# Interface changes in a minibinder against an ArsR/SmtB family transcription factor

The target was an ArsR/SmtB family transcription factor from Halobacteria, possibly a single domain of the full protein. Its site comprised a hydrophobic helix near the C terminus, a stretch of strands, and a helical surface that mixed charged and nonpolar side chains.

Target sequence: MDPDPQSVVESIDSEDAREILALASREPMSVDEFEAEVGVSLATVYRRTDELTGQGFLEERTEVADDGDHYSSYETSLHRITFTVEDGEFRVDVEVRRDDDKFARLWRSLGGSS

Starting binder sequence: SEIETTITHIKELIGFAKEFEIKIEITEKDEKRVEALLEKHKEEGDKENEKDTAEHLEKVRRRKAKLKTDLAGARMLIPQQKAKLYNLLNQ

The two are predicted to dock like this:
Amino acid sequence: MDPDPQSVVESIDSEDAREILALASREPMSVDEFEAEVGVSLATVYRRTDELTGQGFLEERTEVADDGDHYSSYETSLHRITFTVEDGEFRVDVEVRRDDDKFARLWRSLGGSS
Amino acid sequence: SEIETTITHIKELIGFAKEFEIKIEITEKDEKRVEALLEKHKEEGDKENEKDTAEHLEKVRRRKAKLKTDLAGARMLIPQQKAKLYNLLNQ
């Protein structure tokens, strides 16, 4: 995917978004853990994690707590963003860890009929 | 083999259906938490956060709907693939 430079810049524009990516690169973290570690409101954490997941920079994982309850954690899939300015061109290259729509591919391969 | 491929697809679809069920559960919990945040912003008169939280709540609801659609798709394909497997085993 050849991402739009403006969209990439906007997704990491805020300091809290960048801190979320850095923290979640070390280990998966929940929204409550982000709230505690980043020190921004839970509403902000929800918005940032949704934005970053939509960009493909965070991967949502499903976790099971000790009491059997399910919750989401997020792990950074973004590895590298490279901005290049050469010969009148400004471009961005993004390296991420995975492709996350395996069900859509399976659905299409099976015809999606019925 | 076509038999082995069909078995693999059935296992994958069952796994996806379970994944979607769990994600719907989590998303419903997130929806309730975001709804509570929206009410708090309204009570405090925080118009800017109210607008942002309401917009985000709409996105959460769209994600829930997509998960439900994907779950229905997986549940529809499983019996179709099981019927295919039965026919392959009886040829």

No assay was performed; all structures and binding outcomes here came from a structure prediction model. A script chose changes to the 91-residue binder, and each mutant was built on and compared with the working design, the best one up to that point.

## The face of binder helix 1

Mutant 1 combined His9Leu and Phe20Ala. Binder His9 had rested on target Leu106 and Leu110, and Phe20 on target Phe103. The pair was predicted to be deleterious and was dropped. Leu9 kept both partners, but Ala20 made no stable contact, and binder Phe16, Ala74 and Met76 lost target Lys102, Phe103 and Trp107, respectively. Removing the ring may have loosened the surrounding packing, although the two changes were not separated.

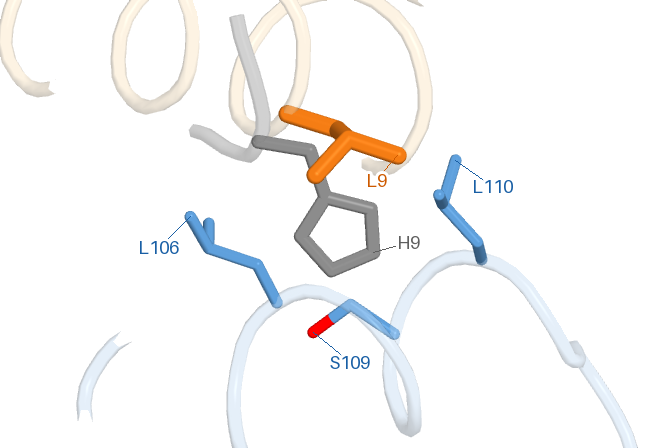
His9Leu beside target Leu106, Ser109 and Leu110, with the old side chain in gray, the new one in orange and target residues in blue. The close-ups each come from a single predicted structure, whose polar contacts are dashed; the text goes by what most predictions agree on, which may be fewer bonds.

Mutant 2, Arg33Met, replaced an arginine that formed a salt bridge with target Asp32. It underperformed severely in silico and was discarded. The binder could no longer be placed reliably on the target. Methionine is long and flexible but uncharged, which suggested that the charge pair helped to position the helix.

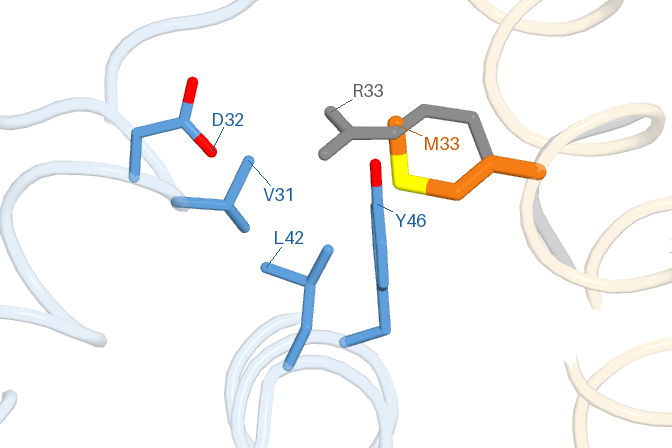
Arg33Met with target Val31, Asp32, Leu42 and Tyr46.

In mutant 3, Glu12Asp shortened a side chain that grazed target Leu106, and Phe20Val removed the ring lying against target Phe103. The combination was predicted to be neutral and was not retained. Asp12 settled against target Leu106, whereas Val20 had no consistent partner. Binder Phe16 also lost target Lys102, and binder Asp70 and Ala74 lost target Phe103. A ring at position 20 thus seemed dispensable, at least alongside Asp12.

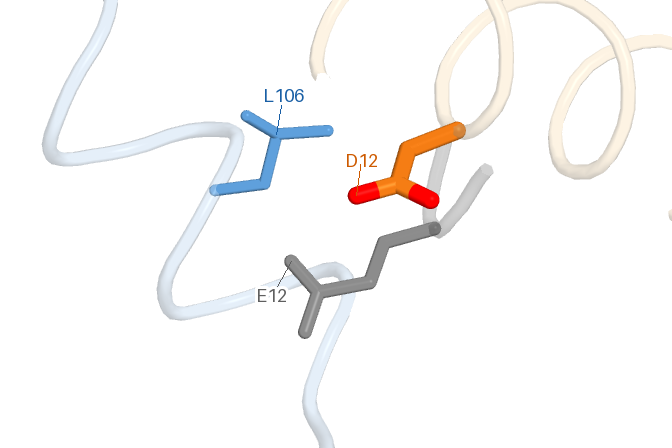
Glu12Asp next to target Leu106.

Mutant 4 carried Ile22Ser and Asn49Gln. Binder Ile22 had lain against target His70, while Asn49, on helix 2, had no regular contact. The changes were predicted to destabilize the complex greatly and were rejected. No dependable binding orientation emerged. Loss of nonpolar surface against the histidine was a plausible cause, but a contribution from Gln49 could not be excluded.

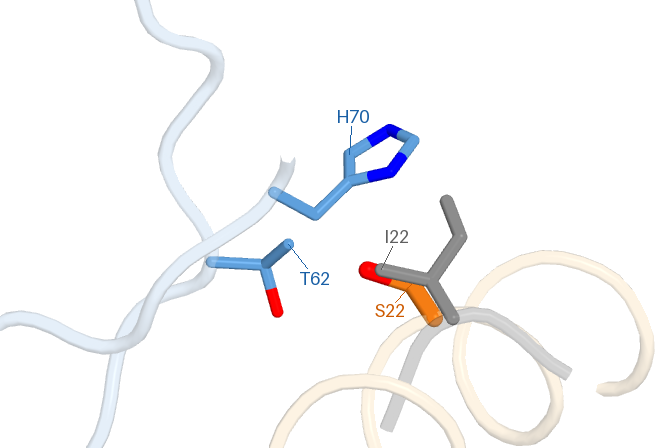
Ile22Ser, overlaid on the earlier design's pose, with target Thr62 and His70.

Mutant 5, Lys29Thr, altered a lysine that formed a salt bridge with target Asp69 and a hydrogen bond to the backbone of target His70. It was inferior by the score and was set aside. Thr29 made no lasting contact, probably because threonine has neither the reach nor the charge to serve these partners.

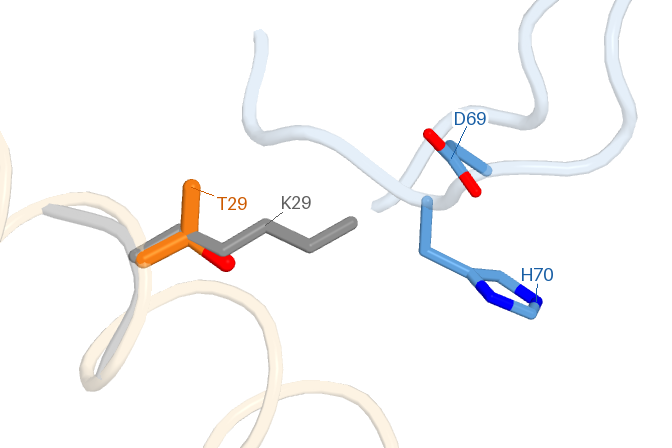
Lys29Thr with target Asp69 and His70.

In mutant 6, Ile22Val trimmed one carbon from the side chain touching target His70. Performance in silico was essentially unchanged, and isoleucine stayed. Val22 contacted target Thr62 as well as His70, and binder Arg33 gained packing and a hydrogen bond with target Tyr46. A smaller branched hydrophobe apparently sufficed, although the added contacts brought no evident advantage.

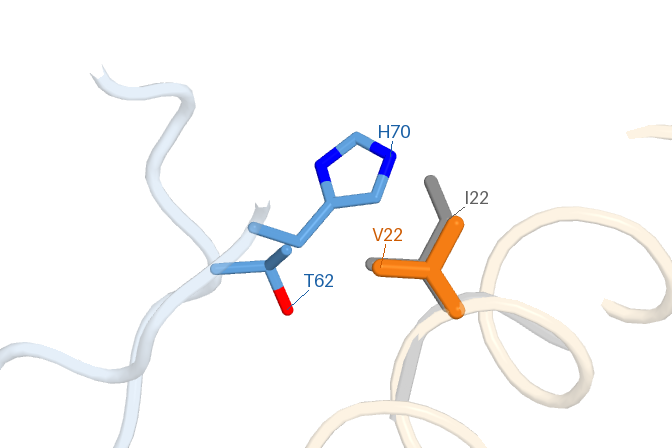
Ile22Val beside target Thr62 and His70.

Mutant 7 paired Ile26Gln with Arg33Ile. Binder Ile26 had sat against target His70 and Tyr71, and Arg33 had paired with target Asp32. The mutant was predicted to be strongly deleterious and was not kept. Its position on the target was uncertain. Removing the arginine had already been costly by itself, so the effect of a polar amide facing the two target rings could not be judged separately.

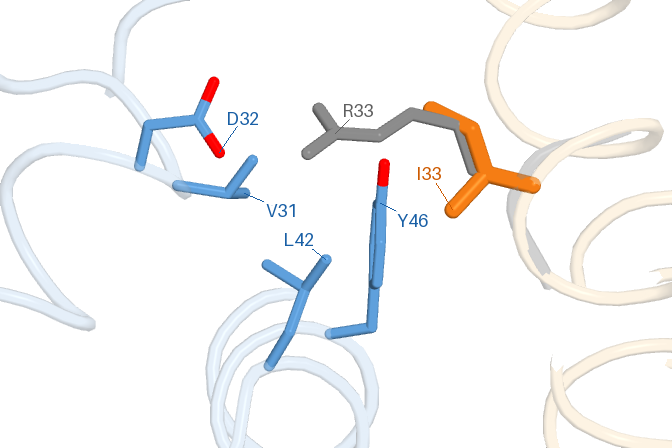
Arg33Ile, superimposed on the earlier design's pose, with target Val31, Asp32, Leu42 and Tyr46.

Mutant 8 introduced Ile22Gln and Arg33Trp, at positions that contacted target His70 and Asp32, respectively. By the score it was far inferior, and it was discarded. The model found no convincing arrangement of the two chains. Tryptophan cannot form the salt bridge, and glutamine makes a nonpolar contact polar; either or both may have mattered.

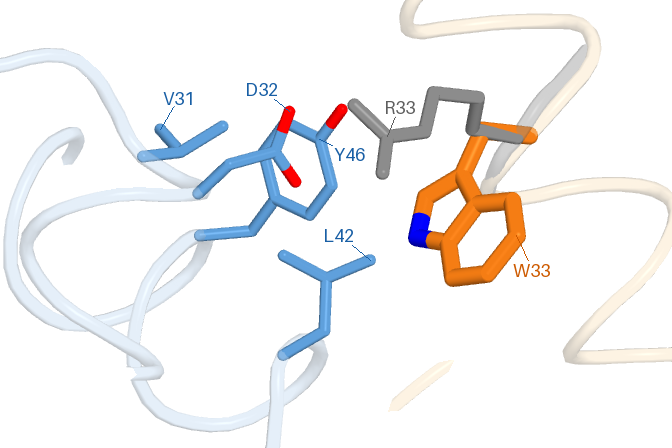
Arg33Trp, placed on the earlier design's pose, with target Val31, Asp32, Leu42 and Tyr46.

In mutant 9, Phe20Leu changed a neighbor of target Phe103, and Leu37His changed a side chain nestled against target Leu42 and Tyr46. This mutant underperformed in silico and was dropped. Its placement was too uncertain for contacts to be assigned. The polar imidazole may have suited that nonpolar patch poorly, though Leu20 could have shared responsibility.

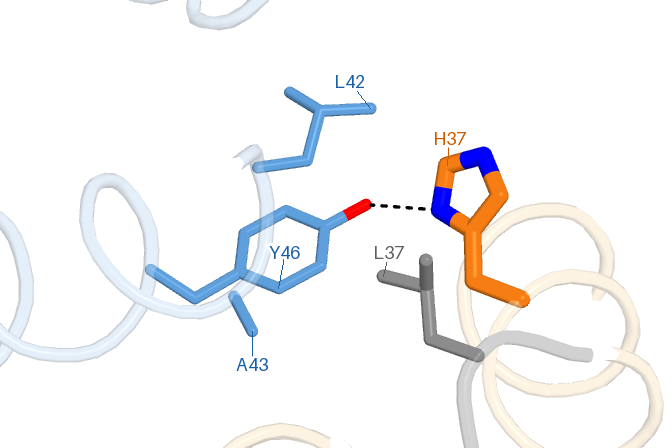
Leu37His with target Leu42, Ala43 and Tyr46.

Mutant 10, Phe20Tyr, added a hydroxyl to the ring that met target Phe103. The change was predicted to destabilize the complex, so the starting sequence remained the working design. Tyr20 still met the same partner, and binder Lys59 gained a salt bridge with target Asp50, so the contacts did not explain the result. One possibility was that the hydroxyl was poorly accommodated in nonpolar surroundings.

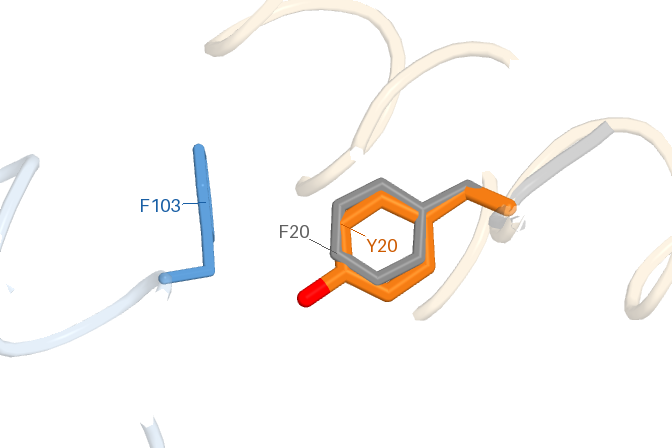
Phe20Tyr next to target Phe103.

## Contacts across binder helices 1 and 2

Mutant 11 combined Glu12Gln and Asn49Asp. Binder Glu12 had only brushed target Leu106, and Asn49 had no regular partner. The pair was predicted to be beneficial, and this mutant became the working design. Gln12 remained peripheral, while Asp49 came against target Ala43. Binder Lys59 gained a salt bridge with target Asp50 and a hydrogen bond to target Thr53. An acid in the vicinity of target Arg47 may have helped to seat helix 2, but removing the charge at binder position 12 could also have contributed.

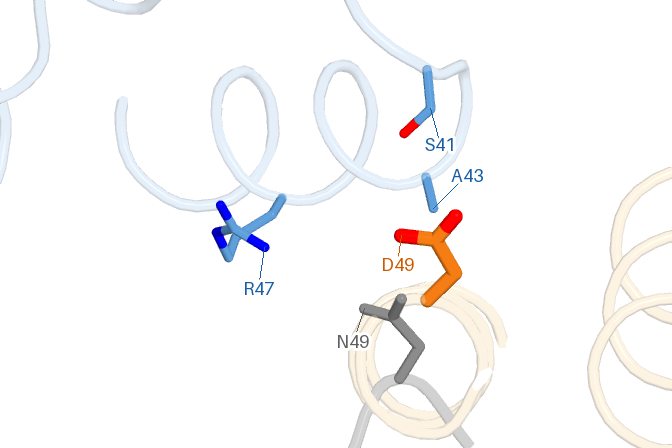
Asn49Asp with target Ser41, Ala43 and Arg47.

Mutant 12, Arg33Phe, put an aromatic ring in place of the salt bridge to target Asp32. It underperformed the new working design in silico, and arginine was retained. Phe33 lay against target Leu42, Ala43 and Tyr46. Binder Ile22 and Lys23 reached target Thr62, and binder Asp30 met target Tyr46 and was no longer near target Glu60. However, binder Val34 lost target Tyr46, and binder Leu37 lost target Leu42. The ring seemed to compete with its neighbors for the same patch without making up for the charge pair.

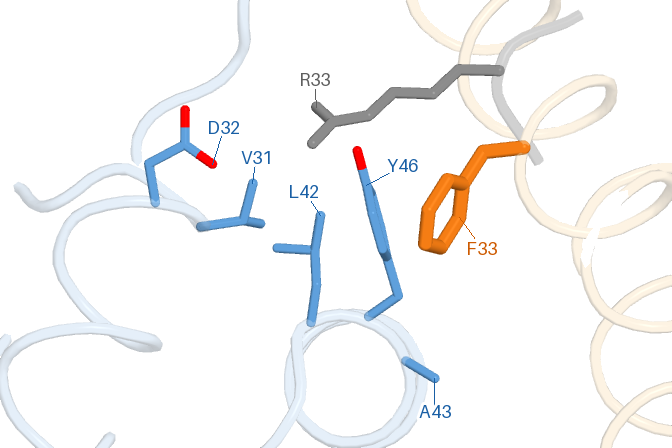
Arg33Phe among target Val31, Asp32, Leu42, Ala43 and Tyr46.

In mutant 13, His9Trp enlarged the residue on target Leu106 and Leu110, and Leu37Val shortened the one on target Leu42 and Tyr46. Together they were predicted to be highly deleterious, and neither was kept. The complex had no well-defined geometry. Tryptophan may have crowded its leucine partners, or valine may have fallen short of its patch; the mutant did not distinguish these explanations.

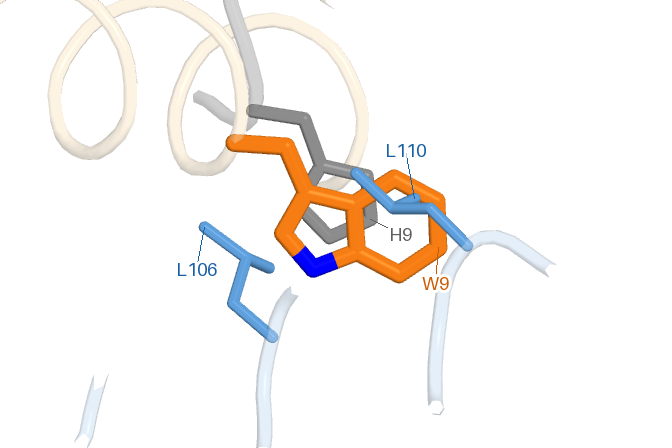
His9Trp beside target Leu106 and Leu110.

Mutant 14 carried Leu13Tyr and Gly73Ile. Binder Leu13 had contacted target Leu106, while Gly73 only skimmed target Phe103 and Trp107. The mutant was comparable to the working design by the score and was not adopted. Tyr13 met target Leu110, and binder Ile73, Phe16 and Phe20 all reached target Trp107. In exchange, binder His9, Phe16 and Asp70 lost target Leu106, Lys102 and Phe103, respectively, and binder Glu25 approached the like charge of target Asp69. The added bulk appeared to redistribute the packing without a net gain.

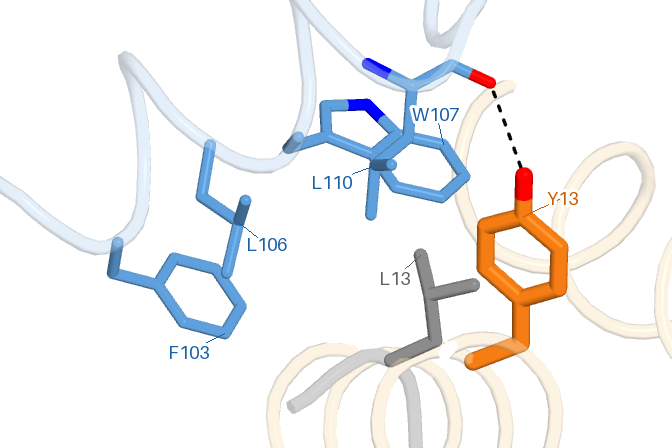
Leu13Tyr with target Phe103, Leu106, Trp107 and Leu110.

## The face of binder helix 2

Mutant 15 joined His56Phe with Lys59Glu. Binder His56 had lain against target Tyr46 and Asp50, hydrogen bonding to the latter. Binder Lys59 had formed a salt bridge with the same aspartate and a hydrogen bond to target Thr53. A large destabilization of the complex was predicted, and the pair was rejected. No trustworthy binding mode remained. The likely reason was that target Asp50 lost its polar partners and faced another acid, although the share of each change was unknown.

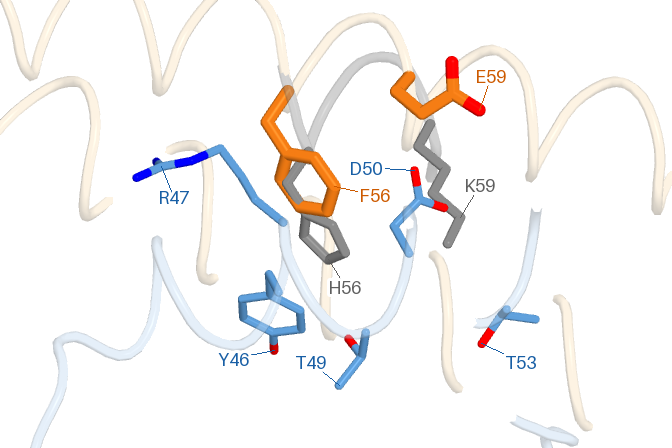
His56Phe and Lys59Glu with target Tyr46, Arg47, Thr49, Asp50 and Thr53.

In mutant 16, Lys59Tyr replaced the partner of target Asp50 and Thr53, and Arg63Ser removed packing and a salt bridge with target Glu60. The changes were predicted to be neutral and were not carried forward. Tyr59 leaned on target Asp50, Ser63 had no persistent contact, and binder Asp30 no longer lay close to target Glu60. Relief of that repulsion may have offset the lost salt bridges. A positive charge at position 59 thus appeared optional in this setting.

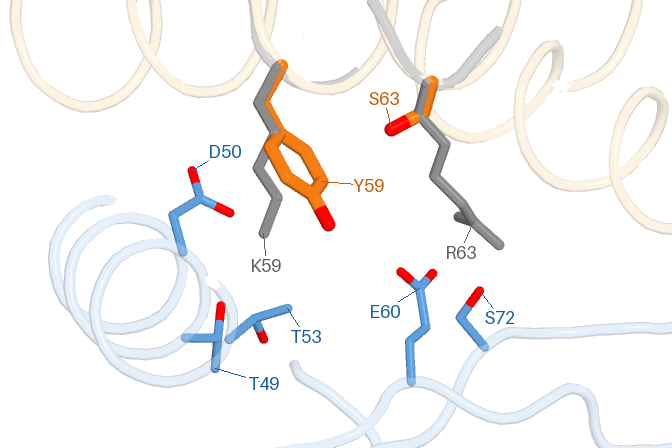
Lys59Tyr and Arg63Ser with target Thr49, Asp50, Thr53, Glu60 and Ser72.

Mutant 17, Thr53Val, changed a binder threonine that made only glancing contact with target Ala43. It outperformed the working design in silico and replaced it. Val53 now sat against the alanine. Valine has nearly the shape of threonine, with a methyl in place of the hydroxyl, so it probably offered a better nonpolar match without needing more room.

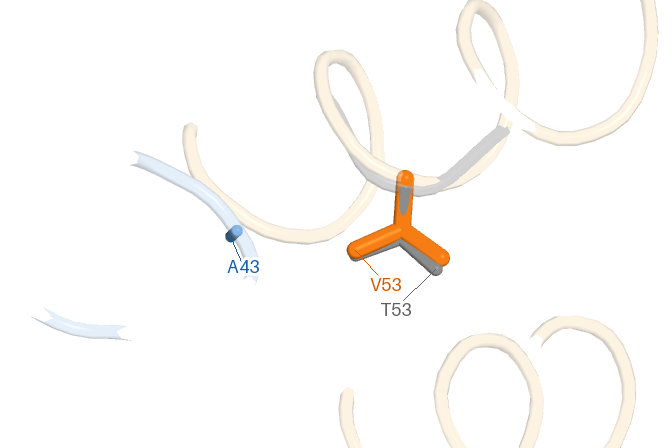
Binder Thr53Val next to target Ala43.

Mutant 18 combined Arg63Lys and Gly73Lys. Binder Arg63 had formed a salt bridge with target Glu60, and Gly73 had scarcely reached target Phe103 and Trp107. The pair was predicted to stabilize the complex and was adopted. Lys63 preserved the salt bridge, and Lys73 lay against both aromatic residues. The methylene chain of lysine can cover rings while leaving its charge in solvent, which may have helped. Neither change was tested alone, however, and added bulk at position 73 had brought no net gain in mutant 14.

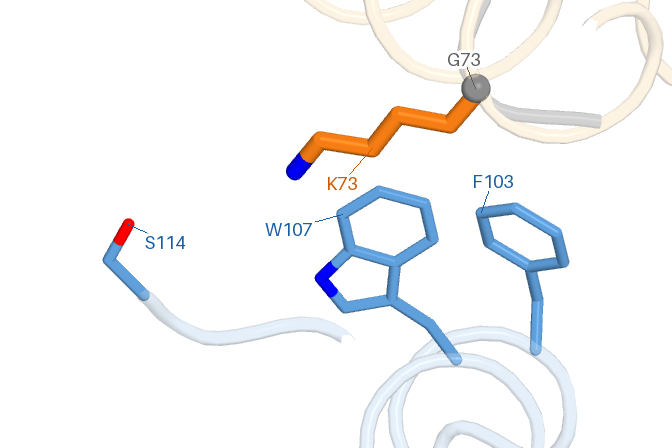
Gly73Lys with target Phe103, Trp107 and Ser114.

## The interface as a whole

Mutant 18 was the best design overall, carrying Glu12Gln, Asn49Asp, Thr53Val, Arg63Lys and Gly73Lys. It was far superior to the starting design by the score, and its interface was predicted with confidence.

Final binder sequence: SEIETTITHIKQLIGFAKEFEIKIEITEKDEKRVEALLEKHKEEGDKEDEKDVAEHLEKVRRKKAKLKTDLAKARMLIPQQKAKLYNLLNQ

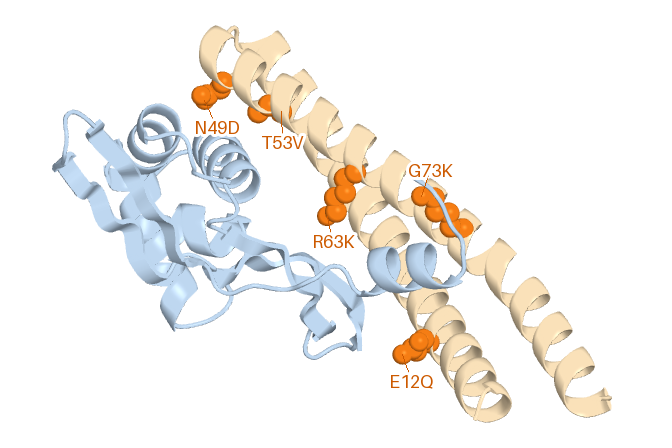
The whole final complex, with the target in pale blue, the binder in pale orange and the side chains that differ from the start as orange spheres.

The predictions favored broad coverage of target Phe103, Leu106, Trp107 and Leu110 by rings and aliphatic chains, including binder His9, Leu13, Phe16, Phe20, Lys73, Met76 and Leu77. Tyrosine at position 20 was disfavored, whereas valine was tolerated in one pairing. On the strands, the favored arrangement placed branched hydrophobes at binder positions 22 and 26 against target His70, with a long cationic side chain at position 29 reaching target Asp69.

On the mixed helical surface, the clearest preference was for binder Arg33 opposite target Asp32, since every mutant lacking it underperformed in silico. Nonpolar binder Val34 and Leu37 covered target Tyr46, and valine was preferred to threonine at binder position 53, facing target Ala43. Binder Asp49, which arrived together with Gln12, met the same alanine. Around these, the best design matched polar groups: binder Asp52 with target Arg47, binder His56 and Lys59 with target Asp50, and binder Lys63 with target Glu60, although the charges at positions 59 and 63 appeared replaceable.

The predictions argued against removing binder Arg33 or shortening Lys29. Less certainly, because the evidence came from paired changes, they also disfavored polar residues at binder positions 22 and 26, a polar or shorter residue at 37, tryptophan at 9, and phenylalanine at 56 together with an acid at 59.